The surface this nanobody covers is mostly helical, with a cluster of charged side chains beside a patch of leucine and valine. It belongs to an HTH arsR-type domain-containing protein from Alphaproteobacteria. Every structure and binding outcome below comes from computer prediction, with nothing measured at the bench.

Target sequence: MPSRIIVSRDLAELLKLLAHPDRLRMIEELRNGELDVSGIAEALMLPATRVSQHLAQMRAHRLVEERRDGRNHYYRLSHPHLAEWVVDALQFVDIRNRLDEAEHIDTARALWSAGAKTPSH

Starting nanobody: QVQLQESGGGLVQAGGSLRLSCAASGTSVRLSYMGWYRQAPGKEREFVATISVLGTIKYADSVKGRFTISRDNAKNTVYLQMNSLKPEDTAVYYCAVLNEKTRKVAYWGQGTQVTVSS

In silico complex, binder last:
């Protein structure tokens, strides 16, 4: 059984990897399936070279998986719940002077998660 | 109880501009998947623009380059800037909060009429 004593170090390394606004937006865009570099670049309005660099680092750390289909390379999240977790983390962003936003966070989270029970709505 | 109130619609001549506003209550615009849809008489309601929780923006092909979605988190408001308006943009415009997983609209606003005359 691997030691859990270094769990805090492992989480810190994940957080370092996620500490880029473009990567967070890429994770959000991949929440519902796979995309190739062009699809991600178009969605984020970033150069394809920048997207490829992010994907290479994310793949090296197993945050995304690559699937080849001929000459096309598609990427998907290794852990589909990562996107939900990233959005949930916004509840910890500094909200001084916005205390009413805490009640709205629960509403927004419910809208993010509820599709699992009623996907046709 | 999420409520969305659109404003800023009206009559405008072709080539003109309008800015629609959507004031939200009961949810945080900063943390919500928001969109604009429109419905012309006798037609199905159609997608216009969305902005994701983390700020990724998408537009319908028919409005790209002319319309801009944005939000003001301090005012809890979403905007649709509509430039170079055409008669085919005539519709009731609806603000929406979407369920992120299903991509279905969870809450609709009441709508604001935009009429573009030739």
């Amino acid at each position: 059984m691997p030691s859990r004593i270094i769990v805090s170090r492992d989480l810190a390394e994940l957080l370092k990897l996620l500490a880029h606004p473009d990567r967070l937006r890429m994770i959000e865009e991949l929440r519902n399936g796979e995309l190739d570099v062009s699809g991600i670049a178009e969605a984020l309005m970033l150069p394809a070279t920048r997207v490829s660099q992010h994907l290479a680092q994310m793949r090296a750390h197993r945050l995304v998986e690559e699937r080849r289909d001929g000459r096309n390379h598609y990427y998907r999240l290794s852990h589909p719940h990562l996107a939900e977790w990233v959005v949930d983390a916004l509840q910890f962003v500094d909200i001084r002077n916005r205390l009413d936003e805490a009640e709205h966070i629960d509403t927004a989270r419910a809208l993010w998660s509820a599709g699992a029970k009623t996907p046709s709505h | 109880q999420v409520q969305l109130q659109e404003s800023g619609g009206g009559l405008v001549q072709a080539g003109g501009s309008l800015r629609l506003s959507c004031a939200a209550s009961g949810t945080s615009v900063r943390l919500s998947y928001m969109g604009w849809y429109r419905q012309a008489p006798g037609k199905e309601r159609e997608f216009v623009a969305t902005i994701s929780v983390l700020g990724t923006i998408k537009y319908a092909d028919s409005v790209k380059g002319r319309f801009t979605i944005s939000r003001d988190n301090a005012k809890n408001t979403v905007y649709l800037q509509m430039n170079s308006l055409k008669p085919e943009d005539t519709a009731v415009y609806y603000c929406a909060v979407l369920n992120e997983k299903t991509r279905k609209v969870a809450y609709w606003g009441q709508g604001t009429q935009v009429t573009v005359s030739s």

Numbering runs sequentially along each chain, without an antibody scheme. At the outset, the binder's CDR2 meets target Arg25, Glu28 and Glu29 and the nonpolar Leu24, Val87 and Leu90. CDR1 also touches target Leu90, while CDR3 forms salt bridges with target Arg31 and Glu84. Each round makes substitutions in the reference, meaning the best binder so far.

Round 1 tries Arg103Tyr in CDR3, where the arginine sits near the like charge of target Arg31. The predicted consequence is weakened binding. No reliable pose emerges, so the cause is unclear, but removing an apparent repulsion is not enough here.

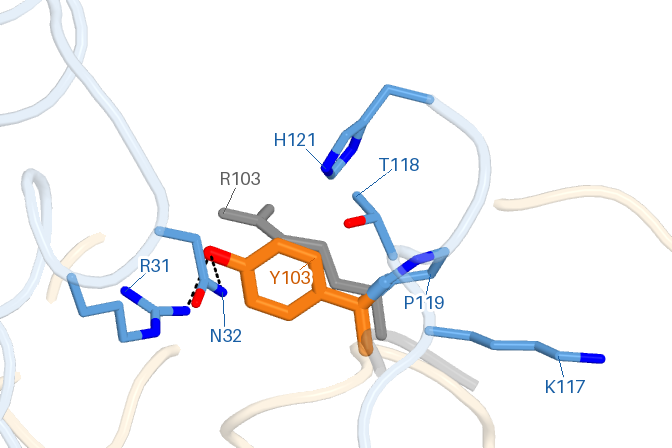
Arg103Tyr near target Arg31 and Asn32, with the old side chain in gray, the new one in orange and target residues in blue. Dashes in these pictures mark polar contacts in a single prediction; some don't hold up in repeat predictions, and the text doesn't count them.

Round 2 combines Ser28Phe, Leu31Thr and Leu54Ile. The serine has no steady contact, both leucines rest on target Leu90, and binder Leu54 also meets target Leu24 and Glu28. The variant is predicted to perform far worse than the reference, and it finds no convincing pose. Reshaping both leucines may spoil the nonpolar fit, though no single substitution can be blamed.

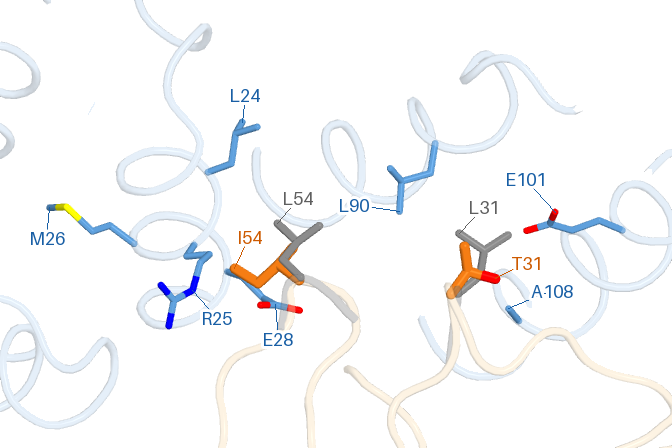
Leu54Ile and Leu31Thr, laid onto the reference pose, near target Leu24, Glu28 and Leu90.

Round 3 makes Asn99Leu, at a CDR3 position with no lasting target contact. The computed result is a large gain in affinity. The leucine nestles against target Leu111 and Ala114, binder Leu31 gains packing and a backbone hydrogen bond with target Trp112, and binder Leu54 reaches target Val87. A greasy side chain probably helps seat the target's C-terminal stretch against the binder. This variant becomes the reference.

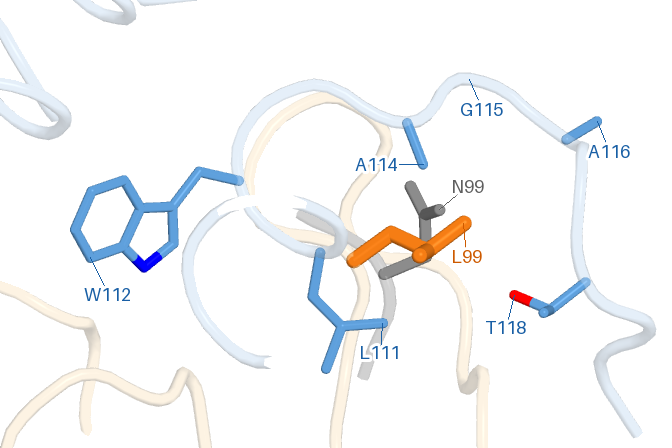
Asn99Leu beside target Leu111, Trp112 and Ala114.

Round 4 brings Val53Ala, Thr56Asn and Tyr107Leu. The valine contacts target Glu28, Val87 and Trp112, the threonine meets target Arg25 and Ala43, and the tyrosine lies on target Leu111. In silico, this looks like a major downgrade. The pose moves, and although the asparagine hydrogen-bonds to target Arg25 and Glu28, the alanine only grazes target Leu90 and the new leucine has no steady partner. Binder Arg30 also loses a salt bridge to target Glu101. The added polar contacts apparently cannot pay for these losses.

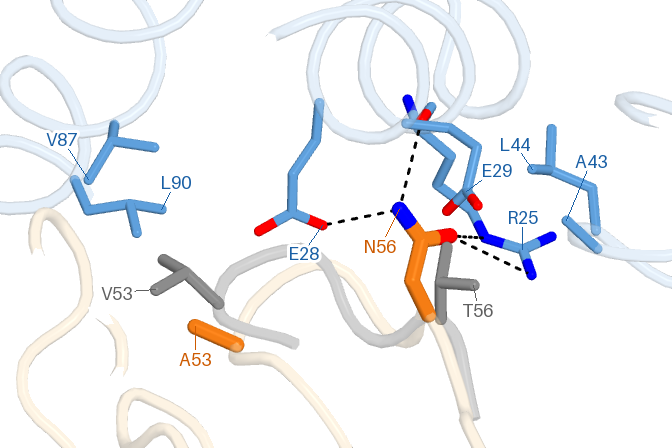
Thr56Asn and Val53Ala among target Arg25, Glu28, Val87 and Leu90.

Round 5 tests Tyr33Phe, Arg103Gln and Ala106Glu. The tyrosine brushes target Arg31, and the alanine brushes target Leu111 and Pro119. The arginine now leans on target Arg31 and hydrogen-bonds to the backbone of target Glu29. The trio severely compromises predicted affinity. The glutamine keeps the packing without the hydrogen bond, the phenylalanine stays marginal, and the glutamate finds no partner. The pose also shifts, parting binder Leu31 from target Trp112, which may account for some of the loss.

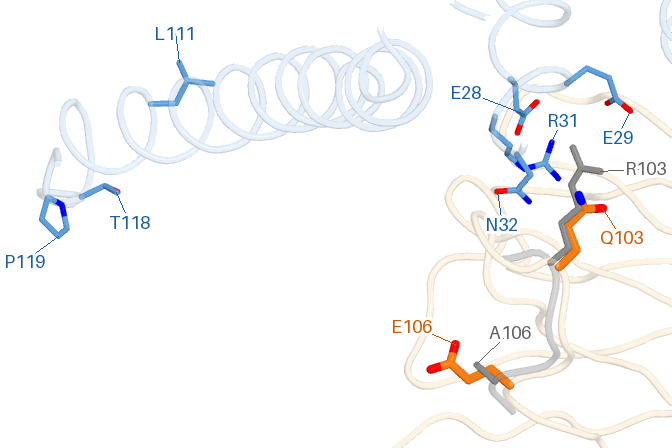
Arg103Gln and Ala106Glu with target Glu29, Arg31, Leu111 and Pro119.

Round 6 is Thr27Asn alone, where the CDR1 threonine rests against target Thr107. The modelled consequence is greatly weakened binding, with no dependable pose. Threonine's methyl group or branched shape may matter for packing or loop geometry.

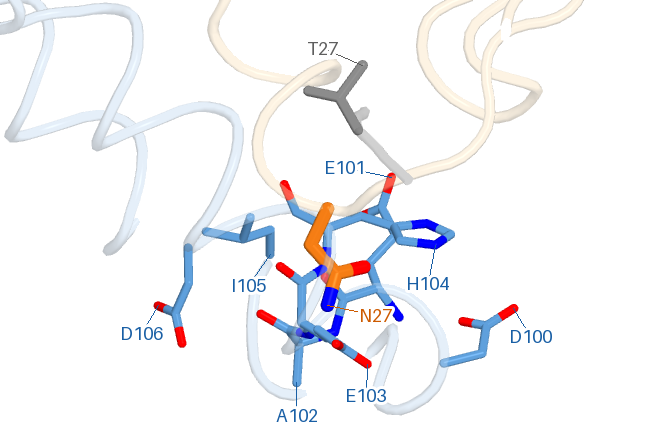
Thr27Asn, overlaid on the reference pose, near target Glu101, His104 and Ile105.

Round 7 tries Thr56Asp, replacing the CDR2 residue that hydrogen-bonds to target Arg25 and touches target Ala43. Against the target, it is expected to do much worse than the reference, and its placement is uncertain. Aspartate might seem a natural partner for arginine, but target Glu28 and Glu29 are close and could repel it. Like the earlier asparagine, it also lacks threonine's methyl group.

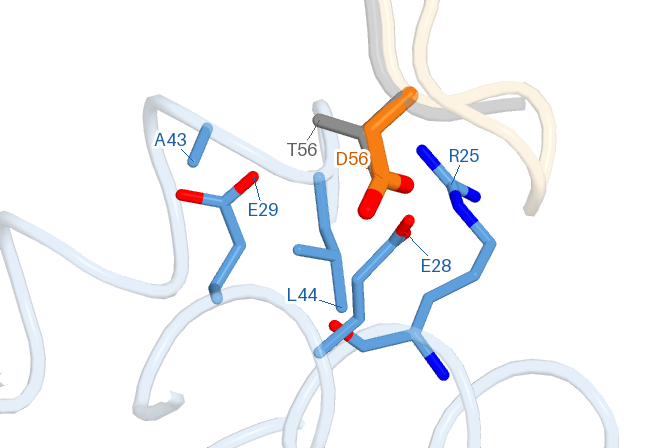
Thr56Asp, superimposed on the reference pose, near target Arg25, Glu28, Glu29 and Ala43.

Round 8 makes Val53Tyr. The valine sits against target Val87 and Trp112, with its backbone bonded to target Glu28. The prediction is a large loss in affinity, without a trustworthy pose. The space is plausibly too tight for an aromatic ring.

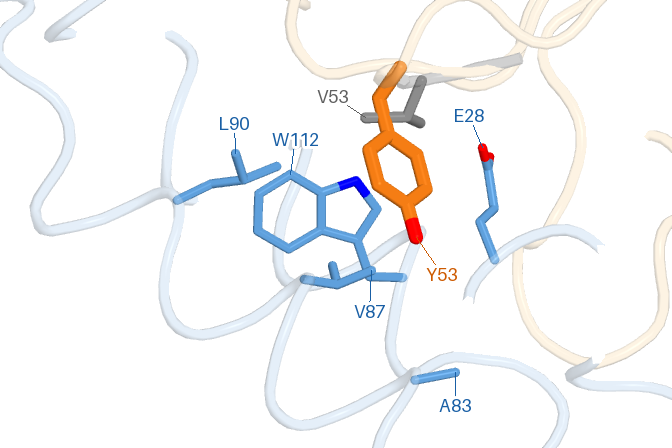
Val53Tyr with target Glu28, Val87, Leu90 and Trp112.

Round 9 combines Ser52Ala, Leu99Asp and Glu100Arg. The serine hydrogen-bonds to target Glu28, and the leucine covers target Leu111 and Ala114. The glutamate lies against target Glu28, Arg31 and Trp112, making backbone bonds to target Arg31 and Leu111. Computationally, this is a steep downgrade, and no pose is well defined. Losing a hydroxyl, charging a nonpolar contact and putting arginine beside arginine could each contribute.

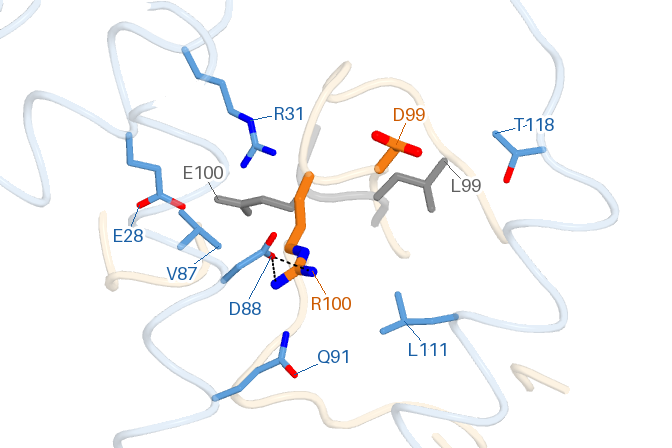
Glu100Arg and Leu99Asp near target Glu28, Arg31 and Leu111.

Round 10 tests Arg103Pro, replacing the arginine that contacts target Arg31 and the Glu29 backbone. The substitution sharply reduces predicted affinity and leaves the pose unresolved. Proline may distort CDR3, and like tyrosine and glutamine it lacks arginine's long, positively charged side chain.

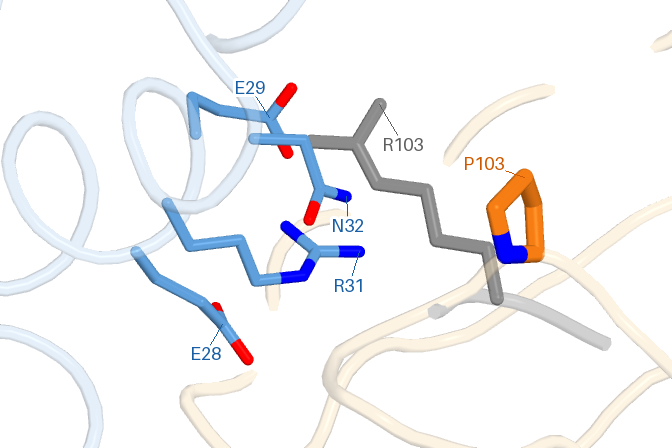
Arg103Pro beside target Glu28, Glu29, Arg31 and Asn32.

Round 11 is Leu31Tyr, where the leucine packs between target Leu90 and Trp112 and its backbone bonds to the tryptophan. The expected consequence is weakened binding. The tyrosine keeps those contacts and adds target Ile105, while binder Ser28 gains a backbone bond to target His104. However, binder Arg30 loses its salt bridge to target Glu101, so the larger ring may rearrange CDR1 at a net cost.

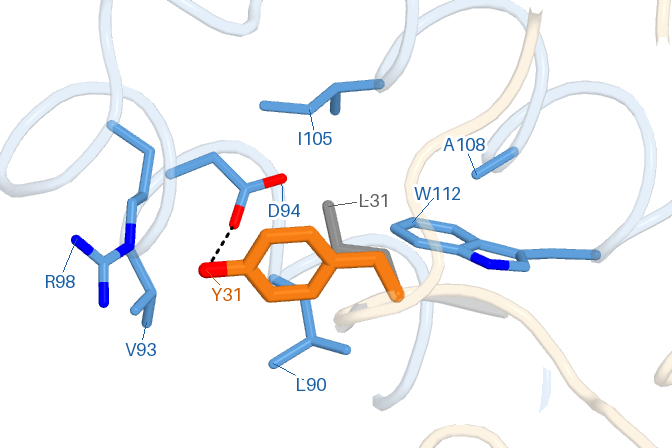
Leu31Tyr among target Leu90, Ile105, Ala108 and Trp112.

Round 12 brings Gly26Asn, Leu54Arg and Lys58His. The glycine backbone bonds to target Thr107, the leucine contacts target Leu24, Glu28, Val87 and Leu90, and the lysine pairs with target Glu29. The variant is predicted to fare far worse than the reference, with no settled pose. A charge in the leucine's largely nonpolar pocket is the likeliest problem, though it is not tested alone.

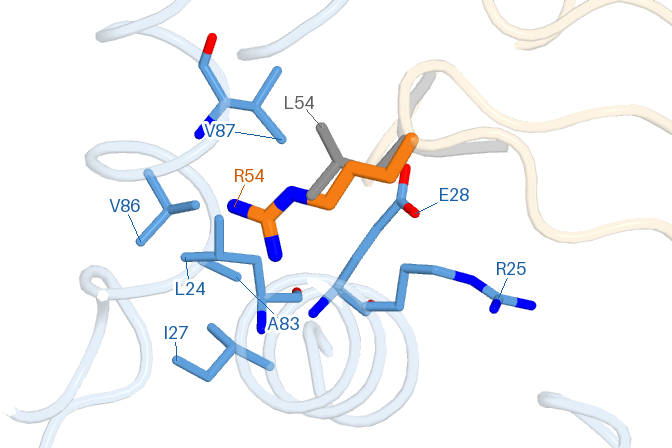
Leu54Arg, placed on the reference pose, near target Leu24, Arg25, Glu28 and Val87.

Round 13 makes Gly26Gln, at the glycine whose backbone hydrogen-bonds to target Thr107. Computed affinity is essentially unchanged. Glutamine keeps the same bond, which presumably depends little on the side chain. The reference retains glycine.

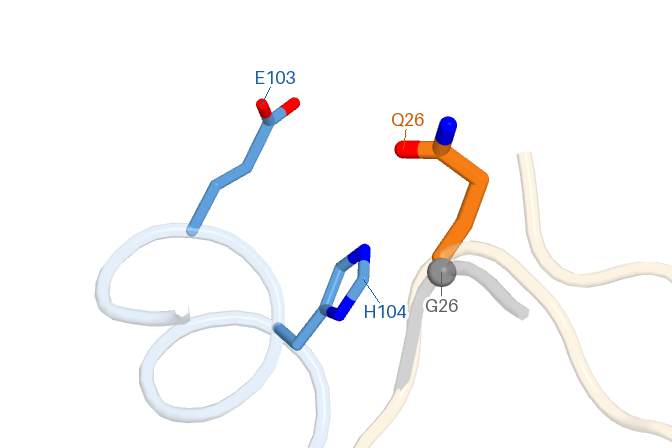
Gly26Gln near target Glu103 and His104.

Round 14 tries Arg30Tyr, Val97Phe and Glu100Ile. The arginine pairs with target Glu101, the valine just reaches target Leu111, and the glutamate sits among target Glu28, Arg31, Leu111 and Trp112. In silico, it looks like a severe downgrade, yielding no credible pose. Removing the salt bridge is one possible cause, but crowding by either new CDR3 residue is another.

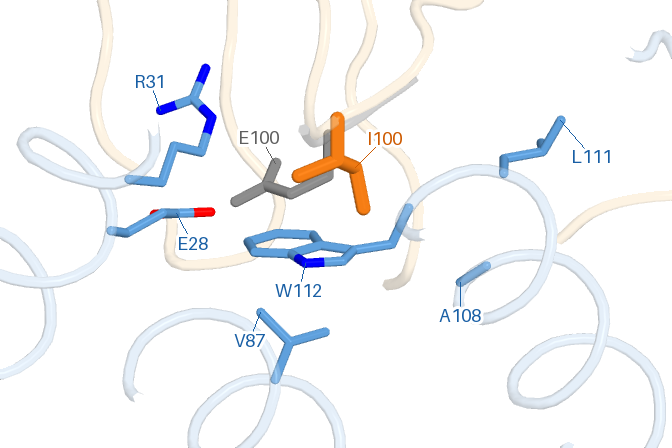
Glu100Ile with target Glu28, Arg31, Val87 and Trp112.

Round 15 combines Tyr33Glu, Lys58His and Lys101Arg. The tyrosine skims target Arg31, Lys58 pairs with target Glu29, and the backbone of Lys101 bonds to target Asn32. Together they boost predicted affinity. The glutamate forms a salt bridge with target Arg31, and the histidine hydrogen-bonds to target Glu29 and touches target Ala43. The arginine keeps the backbone bond and adds a hydrogen bond to target His81. Better polar matching probably explains the gain, though the credit cannot be divided. All three carry forward, and the histidine's presence here suggests it was not the main trouble in round 12.

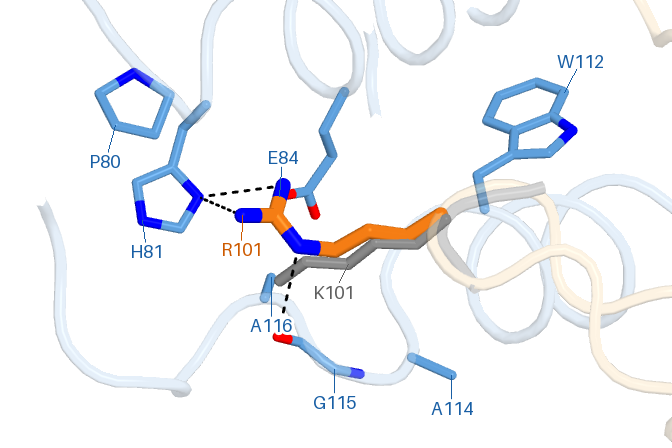
Lys101Arg near target Pro80, His81 and Glu84.

Round 16 tests Ser28Gly, Leu31Val and Leu99Val. The serine lightly contacts target Glu101 and His104, Leu31 lies against target Leu90, Ala108 and Trp112, and Leu99 against target Leu111. The predicted consequence is much weaker binding, with no clear pose. The valines may be too short to fill these sites, and glycine could loosen CDR1.

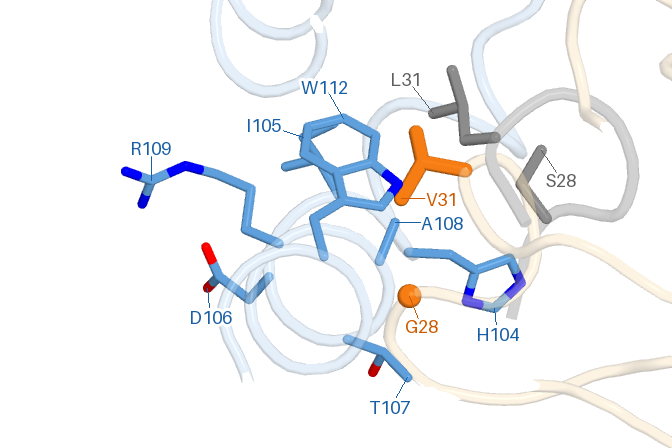
Leu31Val and Ser28Gly, mapped onto the reference pose, near target His104, Ala108 and Trp112.

Round 17 brings Arg30His, Ser52Asn and Tyr107Leu, replacing the partners of target Glu101, Glu28 and Leu111, respectively. The modelled performance falls far below the reference, and the binder cannot be placed reliably. Three established contacts are altered at once, so any of them could be responsible.

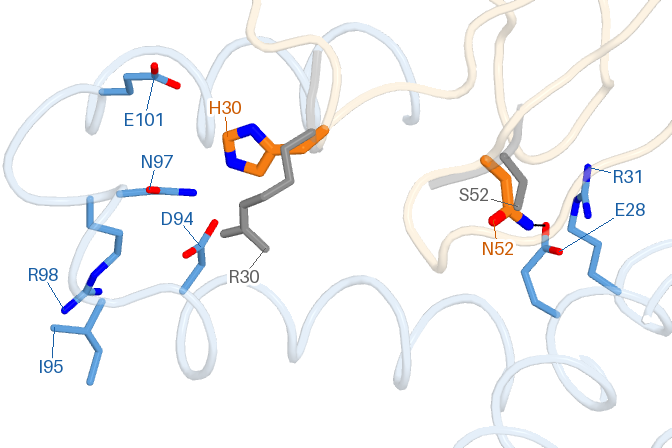
Arg30His and Ser52Asn with target Glu28, Arg98 and Glu101.

Round 18 makes Arg30Met, Glu33Gly and Val53Ile. The arginine and glutamate form salt bridges with target Glu101 and Arg31, while the valine contacts target Val87 and Glu28. The calculation gives a large loss in affinity and no firm pose. Giving up two charge pairs is a plausible cause, and isoleucine may also crowd the valine's site.

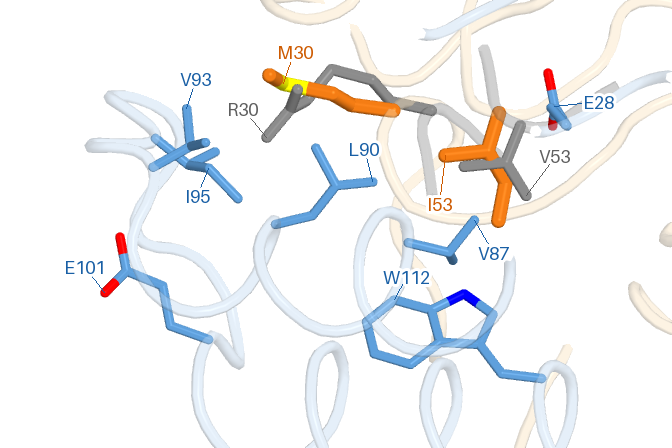
Val53Ile and Arg30Met near target Glu28, Val87, Glu101 and Trp112.

Round 19 is Glu100Tyr. The glutamate now forms a salt bridge with target Arg31 and touches target Trp112, but it also presses against the like charge of target Glu28. Checked in silico, this looks like an upgrade. The tyrosine keeps the backbone bonds to target Arg31 and Leu111, hydrogen-bonds to target Glu28, and extends its packing to target Ala83, Glu84 and Val87. Relieving repulsion while filling space seems to outweigh the lost salt bridge and the hydrogen bonds that binder Val53 and Arg103 give up. The substitution is kept.

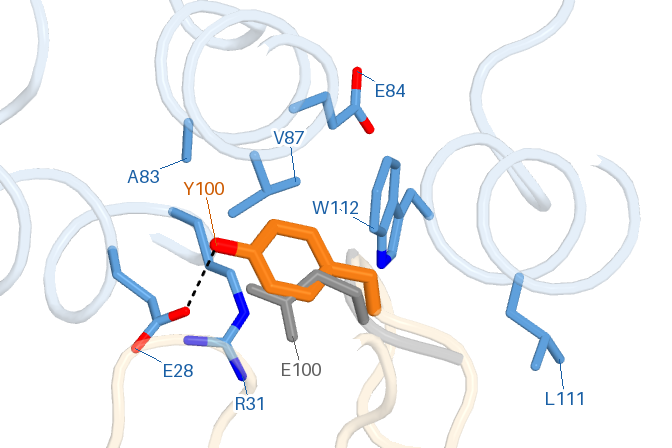
Glu100Tyr among target Glu28, Arg31, Ala83, Glu84, Val87 and Trp112.

The best design overall carries Tyr33Glu, Lys58His, Asn99Leu, Glu100Tyr and Lys101Arg. It is predicted to bind far better than the starting nanobody, with a confidently modelled interface.

Its sequence: QVQLQESGGGLVQAGGSLRLSCAASGTSVRLSEMGWYRQAPGKEREFVATISVLGTIHYADSVKGRFTISRDNAKNTVYLQMNSLKPEDTAVYYCAVLLYRTRKVAYWGQGTQVTVSS

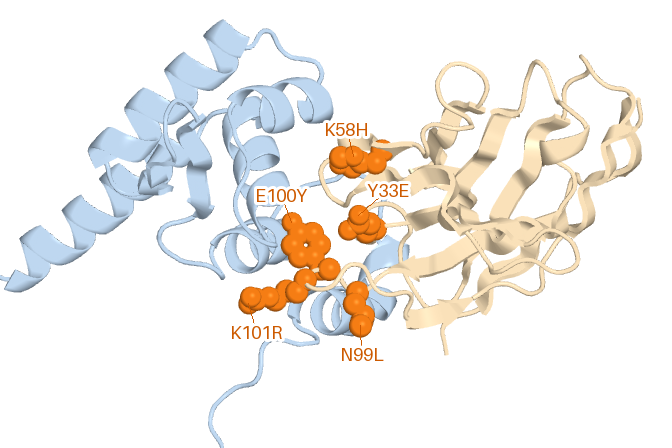
The whole final complex, with the target in pale blue, the binder in pale orange and side chains that differ from the start as orange spheres.

For this target, the predictions favor well-fitted nonpolar side chains at the center: binder Leu31 against target Leu90 and Trp112, Val53 and Leu54 around target Val87, and Leu99 and Tyr107 on target Leu111. Binder position 100 suits a tyrosine, which both packs and hydrogen-bonds to target Glu28. The clearest single-substitution evidence is for positions 99 and 100.

Around that center, they favor matched polar partners. Binder Ser52 and Thr56 serve target Glu28 and Arg25, His58 and Arg103 meet target Glu29, and Glu33 answers target Arg31. Binder Arg30, Lys64 and Arg101 pair with target Glu101, Glu42 and Glu84, respectively. Several of these preferences rest only on combined substitutions or on the modelled contacts.

The predictions argue against tyrosine at binder positions 31 and 53, aspartate at 56, asparagine at 27, and replacing Arg103 merely because it neighbors another arginine. Less directly, they discourage shrinking or charging the packing leucines. A new contact seems worthwhile only if it outweighs what it disturbs elsewhere in the loops.